Nanobody variants against a glycerol dehydratase reactivase subunit

The nanobody covered a surface of short strands, loops and part of a helix, where hydrophobic side chains lay among charged and polar ones. This surface belonged to a glycerol dehydratase reactivase beta/small subunit family protein from an unclassified Haladaptatus, possibly a single domain of it. All structures and binding outcomes here came from computation, not from experiment.

Target sequence: MSNTVPSLRPQILVYHHGGRCDVLDFVEYGIEEEGVPWQVERIPRDELLMVANMAAEDSRLGIGIAIGDGNPSRIVLQHERMPEEQPIFDLSSPTTTQARLLGANSARLAKRTPLKRIRE

Starting nanobody: EVQLVESGGGLVQAGGSLRLSCAASGSISDSLAIGWYRQAPGKQRVVVASILPFGILYYSNSVKGRFTISRDNAKNTVYLQMNSLKPEDTAVYYCWLLDYDLEQYWGQGTQVTVSS

Predicted starting complex, target first:
């Protein structure tokens, strides 16, 4: 079609503080395996609960992930219907396996399929 | 559609205890989140405690150590045990459920009044 209105992009939003890191890569692998679109953007803010809530509110799917590469590192999975202070998952010092599972769970939440357990 | 009915509110002196119950008309085992909000007069409704996936528990900082959330899936009921109550805990307490279809359900609320 030659003339179309720009399509809206319902996507999971991933906001990360620093540069690319293993945690980010494995979050992306987890989302990709579940087949839901996502977009990564750098938001260099330390308040990760706020950043995850922003990502969820900015997402047309209502789903946001915040990644902090500090010490300790941290990933937060949030939905727009959840309070900012109460994310669905909030992992400190995640392994790459945990990051991949969190990514998969963000996509499963969008698809309304059962979540996978992430041990802490 | 899920209906939520709270009970157990009332008037209590500071330092006292109350146990709130929320009976659900459907299964609560499939909820993404289930828990309690409260709303004090003239204030916005804020989360108090929740049960998240896989039994992870959340408590707001103002109630940590004093309140305990629990559930009985066989009875489709969630509880809030409220100990060491303070006048600041005075509010209407609402049961809240977010299902995996991302629909929210609210109870009618139950008044808790803590006198000094």
């Amino acid at each position: 079609m030659s003339n179309t209105v720009p399509s809206l992009r319902p996507q999971i939003l991933v906001y990360h503080h620093g540069g690319r890191c293993d945690v980010l890569d494995f979050v992306e692998y987890g989302i990709e395996e579940e087949g839901v679109p996502w977009q990564v953007e750098r938001i260099p803010r330390d308040e990760l609960l706020m950043v995850a809530n922003m990502a969820a509110e900015d997402s047309r799917l209502g789903i946001g992930i915040a990644i902090g590469d500090g010490n300790p590192s941290r990933i937060v999975l949030q939905h727009e219907r959840m309070p900012e202070e109460q994310p669905i998952f909030d992992l400190s010092s995640p392994t790459t396996t945990q990051a991949r599972l969190l990514g998969a769970n963000s996509a499963r939440l969008a698809k309304r399929t059962p979540l996978k357990r992430i041990r802490e | 559609e899920v209906q939520l009915v709270e009970s157990g509110g009332g008037l209590v002196q500071a330092g006292g205890s109350l146990r709130l119950s929320c009976a659900a008309s459907g299964s609560i085992s499939d909820s993404l989140a289930i828990g309690w909000y409260r709303q004090a007069p003239g204030k916005q409704r804020v989360v108090v405690a929740s049960i998240l996936p896989f039994g992870i528990l959340y408590y707001s900082n103002s109630v940590k150590g004093r309140f305990t959330i629990s559930r009985d899936n066989a009875k489709n009921t969630v509880y809030l045990q409220m100990n060491s109550l303070k006048p600041e805990d005075t509010a209407v307490y609402y049961c809240w459920l977010l299902d995996y279809d991302l629909e929210q359900y609210w109870g009618q609320g139950t008044q808790v009044t803590v006198s000094s």

Residues were numbered sequentially along each chain, without an antibody numbering scheme. Every swap was made in the nanobody, and each variant was built on and compared with the current lead, initially the starting design.

1. Leu52 to Ile in CDR2, together with Leu102 to Phe in CDR3, was predicted to bind better. Position 52 shifted from the target's Gln86 to its hydrophobic Ile88. Leu102 had touched only the target's His79, whereas the larger ring also reached Leu109 and Arg112, and its backbone hydrogen-bonded to Arg81. Either swap could have supplied the gain, and both entered the current lead.

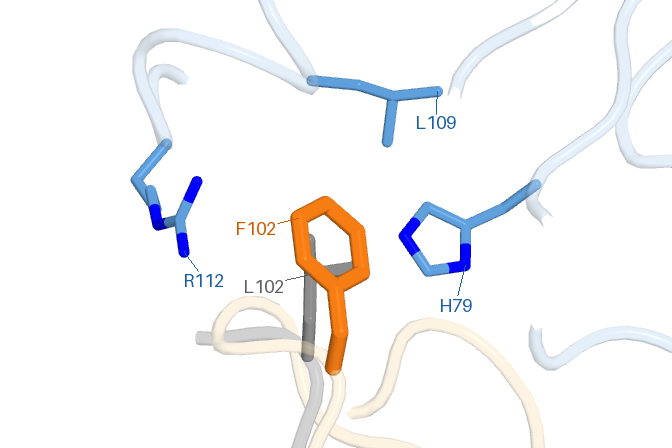
Leu102 to Phe beside the target's His79, Leu109 and Arg112, with the old side chain gray, the new one orange and target residues blue. The close-ups each come from a single predicted structure, whose polar contacts are dashed; the text goes by what most predictions agree on, which may be fewer bonds.

2. Leu32 to Phe in CDR1 and Tyr100 to Leu in CDR3 gave a variant predicted to bind worse. Phe32 kept the target's Ile88 and Leu109 and added Met82 and Leu115. Leu100, however, gave up the tyrosine's contacts with the target's Leu109 and Leu115 and only grazed Arg112, a loss that may have outweighed the additions.

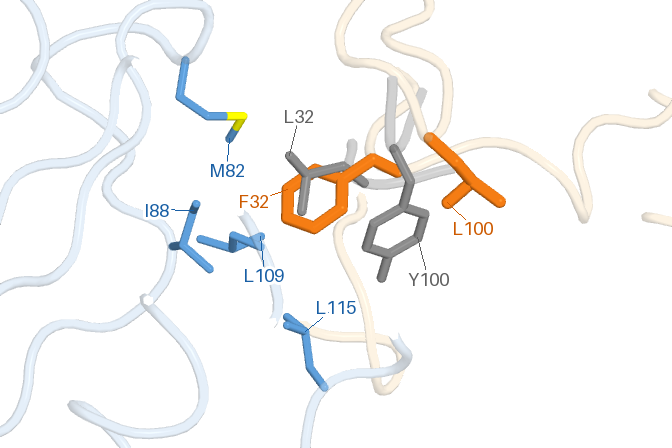
Leu32 to Phe and Tyr100 to Leu, with the target's Met82, Ile88, Leu109 and Leu115.

3. With Pro53 to Val in CDR2 and Leu98 to Phe in CDR3, the nanobody was predicted to bind better. Position 53 moved from the target's Leu115 to Phe89, which the binder's Ile56 now met too. Phe98 retained the target's Arg81 and Met82 and extended to His79. Broader nonpolar packing plausibly helped at either site, and the pair joined the current lead.

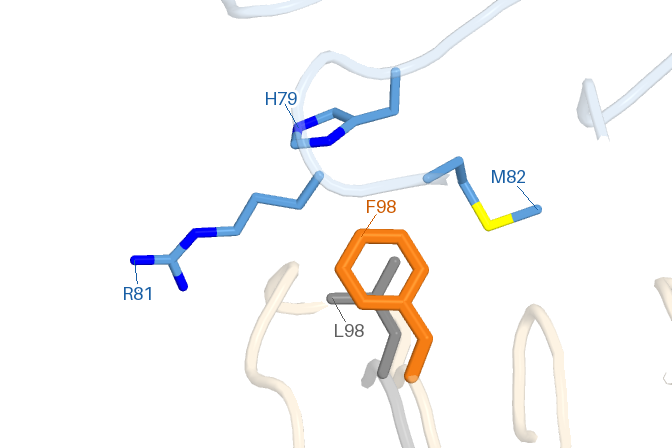
Leu98 to Phe near the target's His79, Arg81 and Met82.

4. Phe102 to Tyr and Glu103 to Gln, both in CDR3, were together predicted to bind much worse. Tyr102 kept the phenylalanine's contacts and added a hydrogen bond to the backbone of the target's Leu109. Neutral Gln103 lost the glutamate's salt bridge to the target's Arg81. The cost could have come from that loss or from fitting a hydroxyl into a partly nonpolar site.

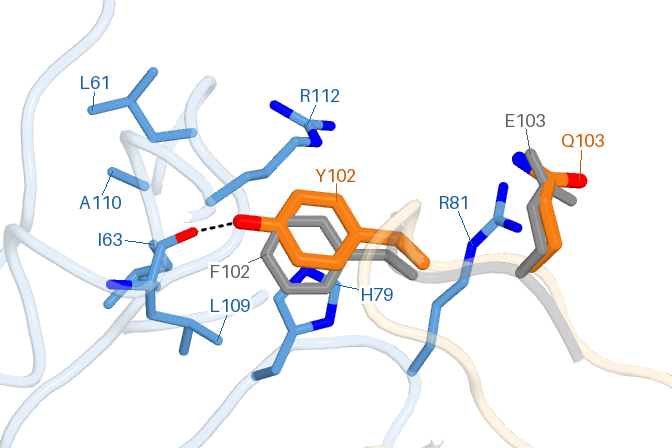
Phe102 to Tyr and Glu103 to Gln among target residues including His79, Arg81, Leu109 and Arg112.

5. A variant carrying Ala33 to Met in CDR1 and Ile56 to Phe in CDR2 was predicted to bind far worse. Met33 added the target's Gln86 to the existing Met82 contact, and position 56 stayed against Phe89. Nearby, the binder's Val47, Ile52 and Tyr58 lost the target's Pro83, Gln86 and Glu85, respectively, suggesting that the added bulk disturbed the fit.

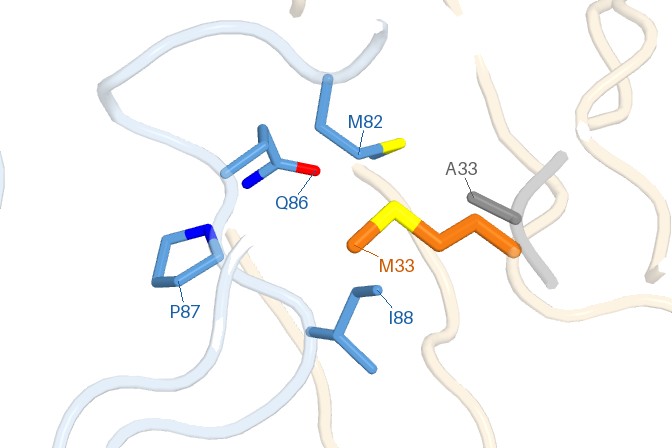
Ala33 to Met beside the target's Met82, Gln86, Pro87 and Ile88.

6. Ile52 to Val, alone in CDR2, was predicted to bind much worse. Both side chains touched the target's Gln86 and Ile88, so the contacts did not explain the drop. Valine is one carbon shorter and may have filled the space less snugly.

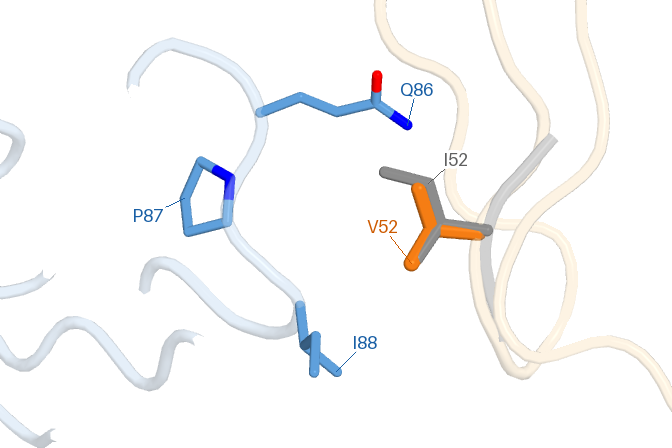
Ile52 to Val with the target's Gln86, Pro87 and Ile88.

7. The single swap Tyr58 to Ala in CDR2 was predicted to bind better. Alanine gave up the target's Glu85 but kept Gln86, while the binder's Val47 gained Gln86, Ile52 gained Met82 and Gln104 regained Arg81. Removing the ring apparently let neighboring residues settle closer to the target. This variant became the current lead.

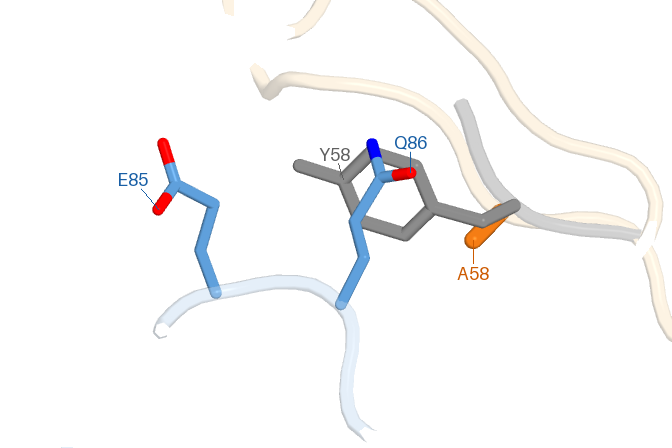
Tyr58 to Ala next to the target's Glu85 and Gln86.

8. Glu103 to Arg in CDR3 was predicted to bind about as well as the current lead, which was retained. By now the glutamate only brushed the target's Arg81, and the arginine did likewise. Tolerance of a charge reversal suggested that this position contributed little in this design.

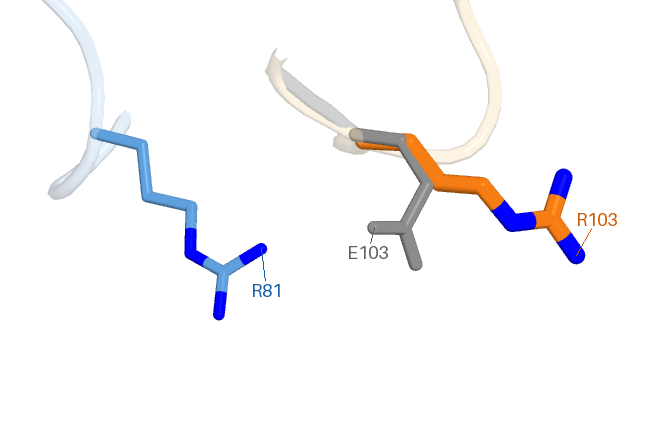
Glu103 to Arg near the target's Arg81.

9. Combining Ala58 to Phe in CDR2 with Phe102 to His in CDR3 gave a nanobody predicted to bind far worse. Phe58 reached the target's Glu85 as well as Gln86, but the binder's Ile52 lost Met82, as though crowding had returned. His102 hydrogen-bonded to the target's His79 and Leu109 backbone, while the backbone bond to Arg81 disappeared. So did a salt bridge from the binder's Asp101 to Arg112.

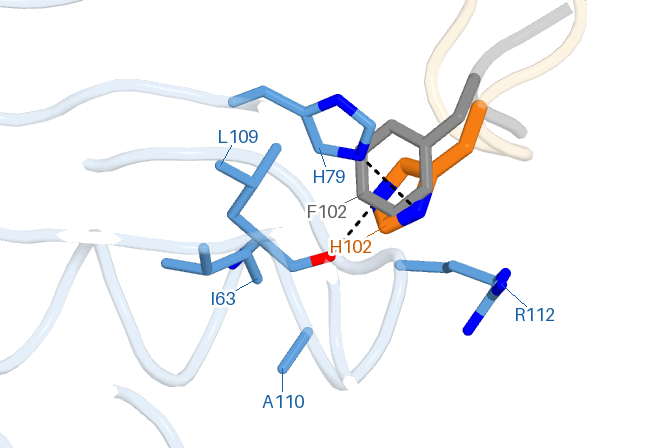
Phe102 to His with the target's Ile63, His79, Leu109, Ala110 and Arg112.

10. The CDR3 pair Phe98 to Val and Tyr100 to Asn was predicted to bind much worse. Val98 lost the target's His79 and Met82 and scarcely reached Arg81, while Asn100 left Leu115 for a marginal contact with Arg112. Both smaller side chains seemed too short to cover what the rings had covered.

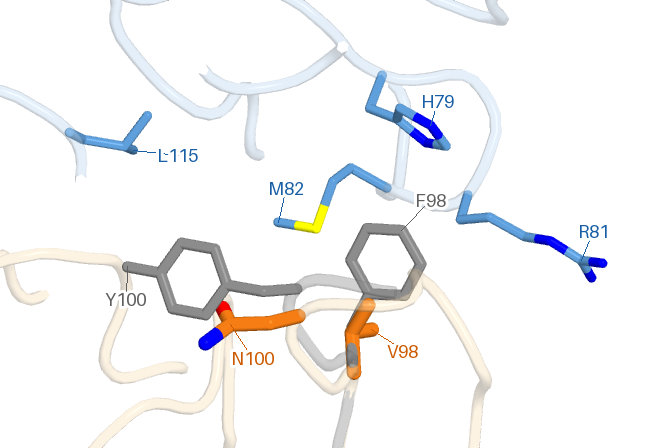
Phe98 to Val and Tyr100 to Asn, with the target's His79, Arg81, Met82 and Leu115.

11. Ala58 to Tyr in CDR2, paired with Phe102 to His in CDR3, was predicted to bind far worse. Tyr58 recovered the target's Glu85, and His102 added hydrogen bonds to His79, Arg112 and the Leu109 backbone. These evidently did not compensate, as the binder's Ile52 lost Met82, Val53 lost Phe89 and Asp101 lost its salt bridge.

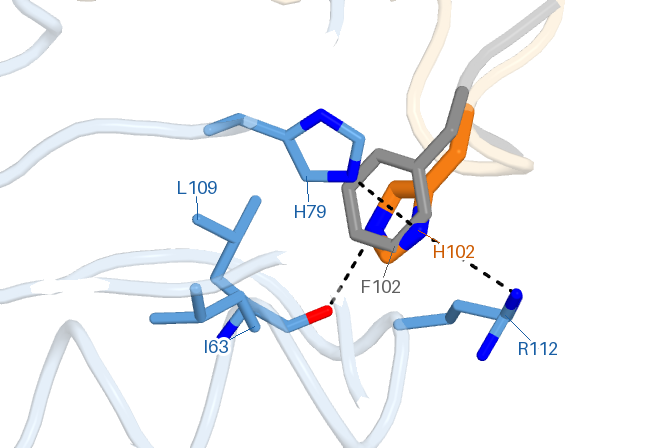
Phe102 to His among the target's Ile63, His79, Leu109 and Arg112.

12. On its own, Phe102 to His in CDR3 was predicted to bind about the same, and it was not kept. Histidine preserved the phenylalanine's contacts and added hydrogen bonds to the target's His79 and Leu109 backbone, perhaps offsetting the loss of the binder's Asp101 salt bridge. This pointed to the rings at position 58 as the likelier cause of the drops in variants 9 and 11.

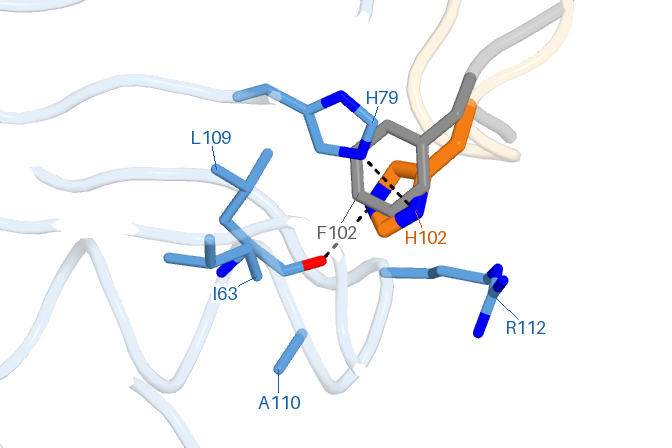
Phe102 to His beside the target's Ile63, His79, Leu109, Ala110 and Arg112.

13. Returning Phe102 to Leu in CDR3 left predicted binding essentially unchanged, and the current lead stood. Leucine now reached the same target residues as phenylalanine, although the binder's Asp101 salt bridge was lost. A ring thus appeared unnecessary here, hinting that Ile52 had mattered more in variant 1, though the surrounding sequence had since changed.

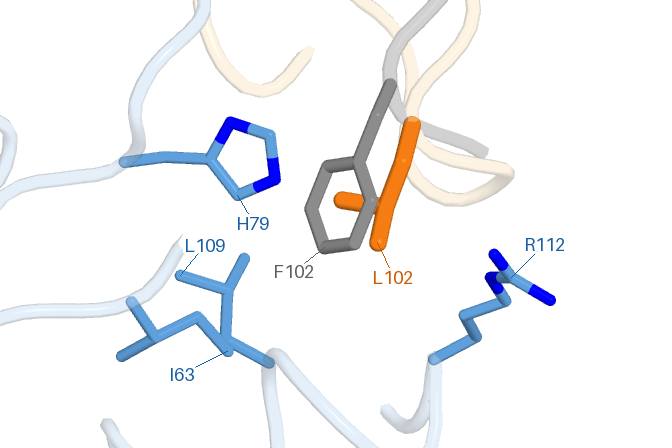
Phe102 to Leu with the target's Ile63, His79, Leu109 and Arg112.

14. Leu32 to Phe in CDR1 plus Phe98 to Trp in CDR3 was predicted to bind much worse. Neither larger side chain found a new partner, with position 32 still on the target's Leu109 and position 98 on His79, Arg81 and Met82. The binder's Ile52 lost Gln86 and Ile88, and Val53 lost Phe89, so the bulk may have lifted CDR2 away.

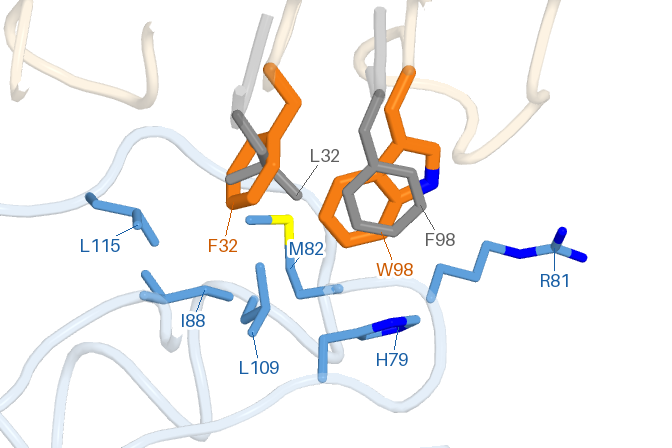
Phe98 to Trp and Leu32 to Phe, with target residues including His79, Arg81, Met82 and Leu109.

15. When Phe98 to Tyr accompanied Tyr100 to Ala in CDR3, the variant was predicted to bind far worse. Tyr98 exchanged packing against the target's His79 for a hydrogen bond, Ala100 fell short of Leu115, and the binder's Trp96 lost Met82. Reduced hydrophobic coverage was a plausible cause, though neither swap was isolated.

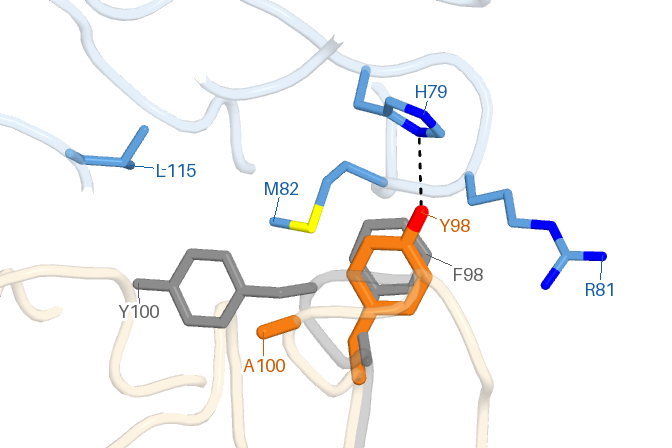
Phe98 to Tyr and Tyr100 to Ala near the target's His79, Arg81, Met82 and Leu115.

16. Ser50 to His in CDR2, with Phe98 to Leu in CDR3, was predicted to bind much worse. His50 kept the hydrogen bond to the target's Gln86 and added Pro83, which the binder's Trp96 lost. Leu98 no longer reached the target's His79. Crowding at the first site or thinner packing at the second could have been responsible.

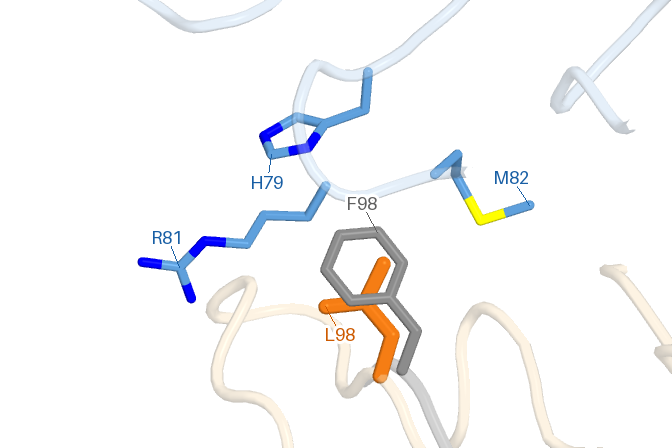
Phe98 to Leu with the target's His79, Arg81 and Met82.

17. Ala58 to Val in CDR2 was predicted to bind worse. Both residues touched only the target's Gln86, so the contacts offered no explanation. Alongside the tyrosine and phenylalanine results, the drop suggested little room here even for a modest branched side chain.

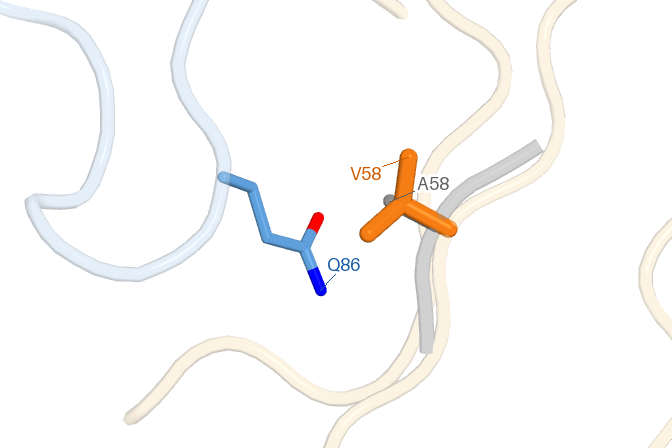
Ala58 to Val beside the target's Gln86.

18. A nanobody with Ser50 to Gly in CDR2 and Tyr100 to Phe in CDR3 was predicted to bind worse. Glycine, lacking serine's hydroxyl, lost the hydrogen bond to the target's Gln86. Phe100 kept the target's Leu115 and added Leu109, making the missing bond the more obvious, though unproven, cause.

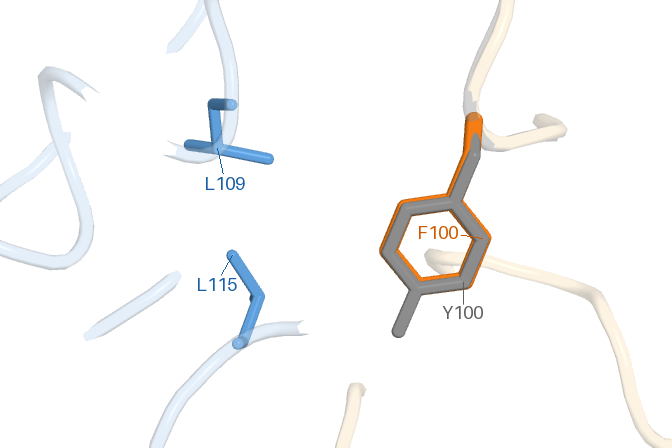
Tyr100 to Phe near the target's Leu109 and Leu115.

19. Leu32 to Gly in CDR1 and Val53 to Asp in CDR2 were jointly predicted to bind far worse. Leu32 had rested against the target's Leu109, and Val53 against Phe89 and Leu115. The variant could not be placed reliably on the target, so its contacts were unknown. Removing one hydrophobic side chain and putting a charge in place of another probably suited this nonpolar patch poorly.

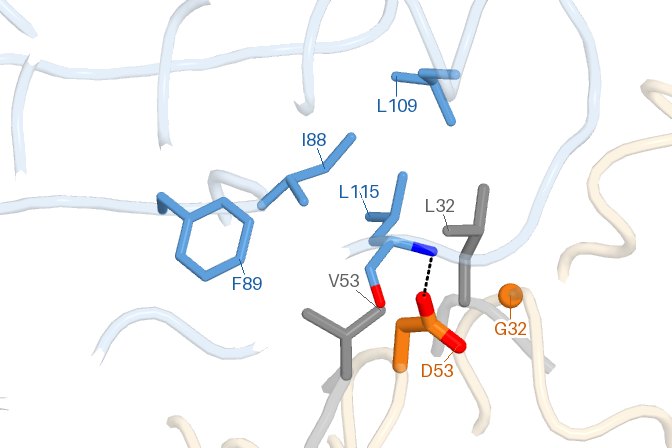
Val53 to Asp and Leu32 to Gly, with the target's Ile88, Phe89, Leu109 and Leu115.

The best design overall was variant 7, carrying Leu52 to Ile, Pro53 to Val, Tyr58 to Ala, Leu98 to Phe and Leu102 to Phe. It was predicted to bind far better than the start, with a confidently modelled interface.

Final nanobody: EVQLVESGGGLVQAGGSLRLSCAASGSISDSLAIGWYRQAPGKQRVVVASIIVFGILAYSNSVKGRFTISRDNAKNTVYLQMNSLKPEDTAVYYCWLFDYDFEQYWGQGTQVTVSS

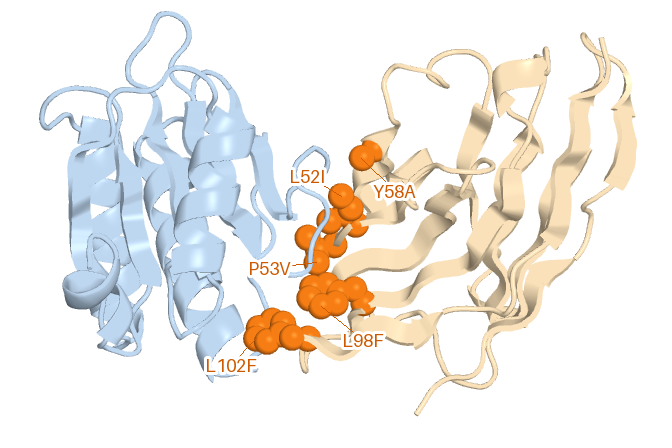
The whole final complex, with the target pale blue, the binder pale orange and side chains that differ from the start as orange spheres.

The predictions favored closely fitted hydrophobic side chains across this surface. In CDR2, Ile52 suited the target's Met82, Gln86 and Ile88, while Val53, Phe54 and Ile56 gathered around its Phe89. Near the target's Gln86, the preferred residues were small: alanine at 58 and a hydrogen-bonding serine at 50. The binder's Leu32 covered Leu109, and its Trp96 covered Met82 and Pro83.

In CDR3, the predictions favored Phe98 across the target's His79, Arg81 and Met82, and Tyr100 against Leu115, although both positions were only changed alongside others. Position 102 accepted Phe, Leu or His, and position 103 tolerated a charge reversal. The changes to avoid were shortening Ile52, enlarging Ala58 and, less certainly, shrinking 98 or 100, adding bulk at 32, 33, 50, 56 or 98, or placing a charge at 53. Extra hydrogen bonds alone did not improve predicted binding.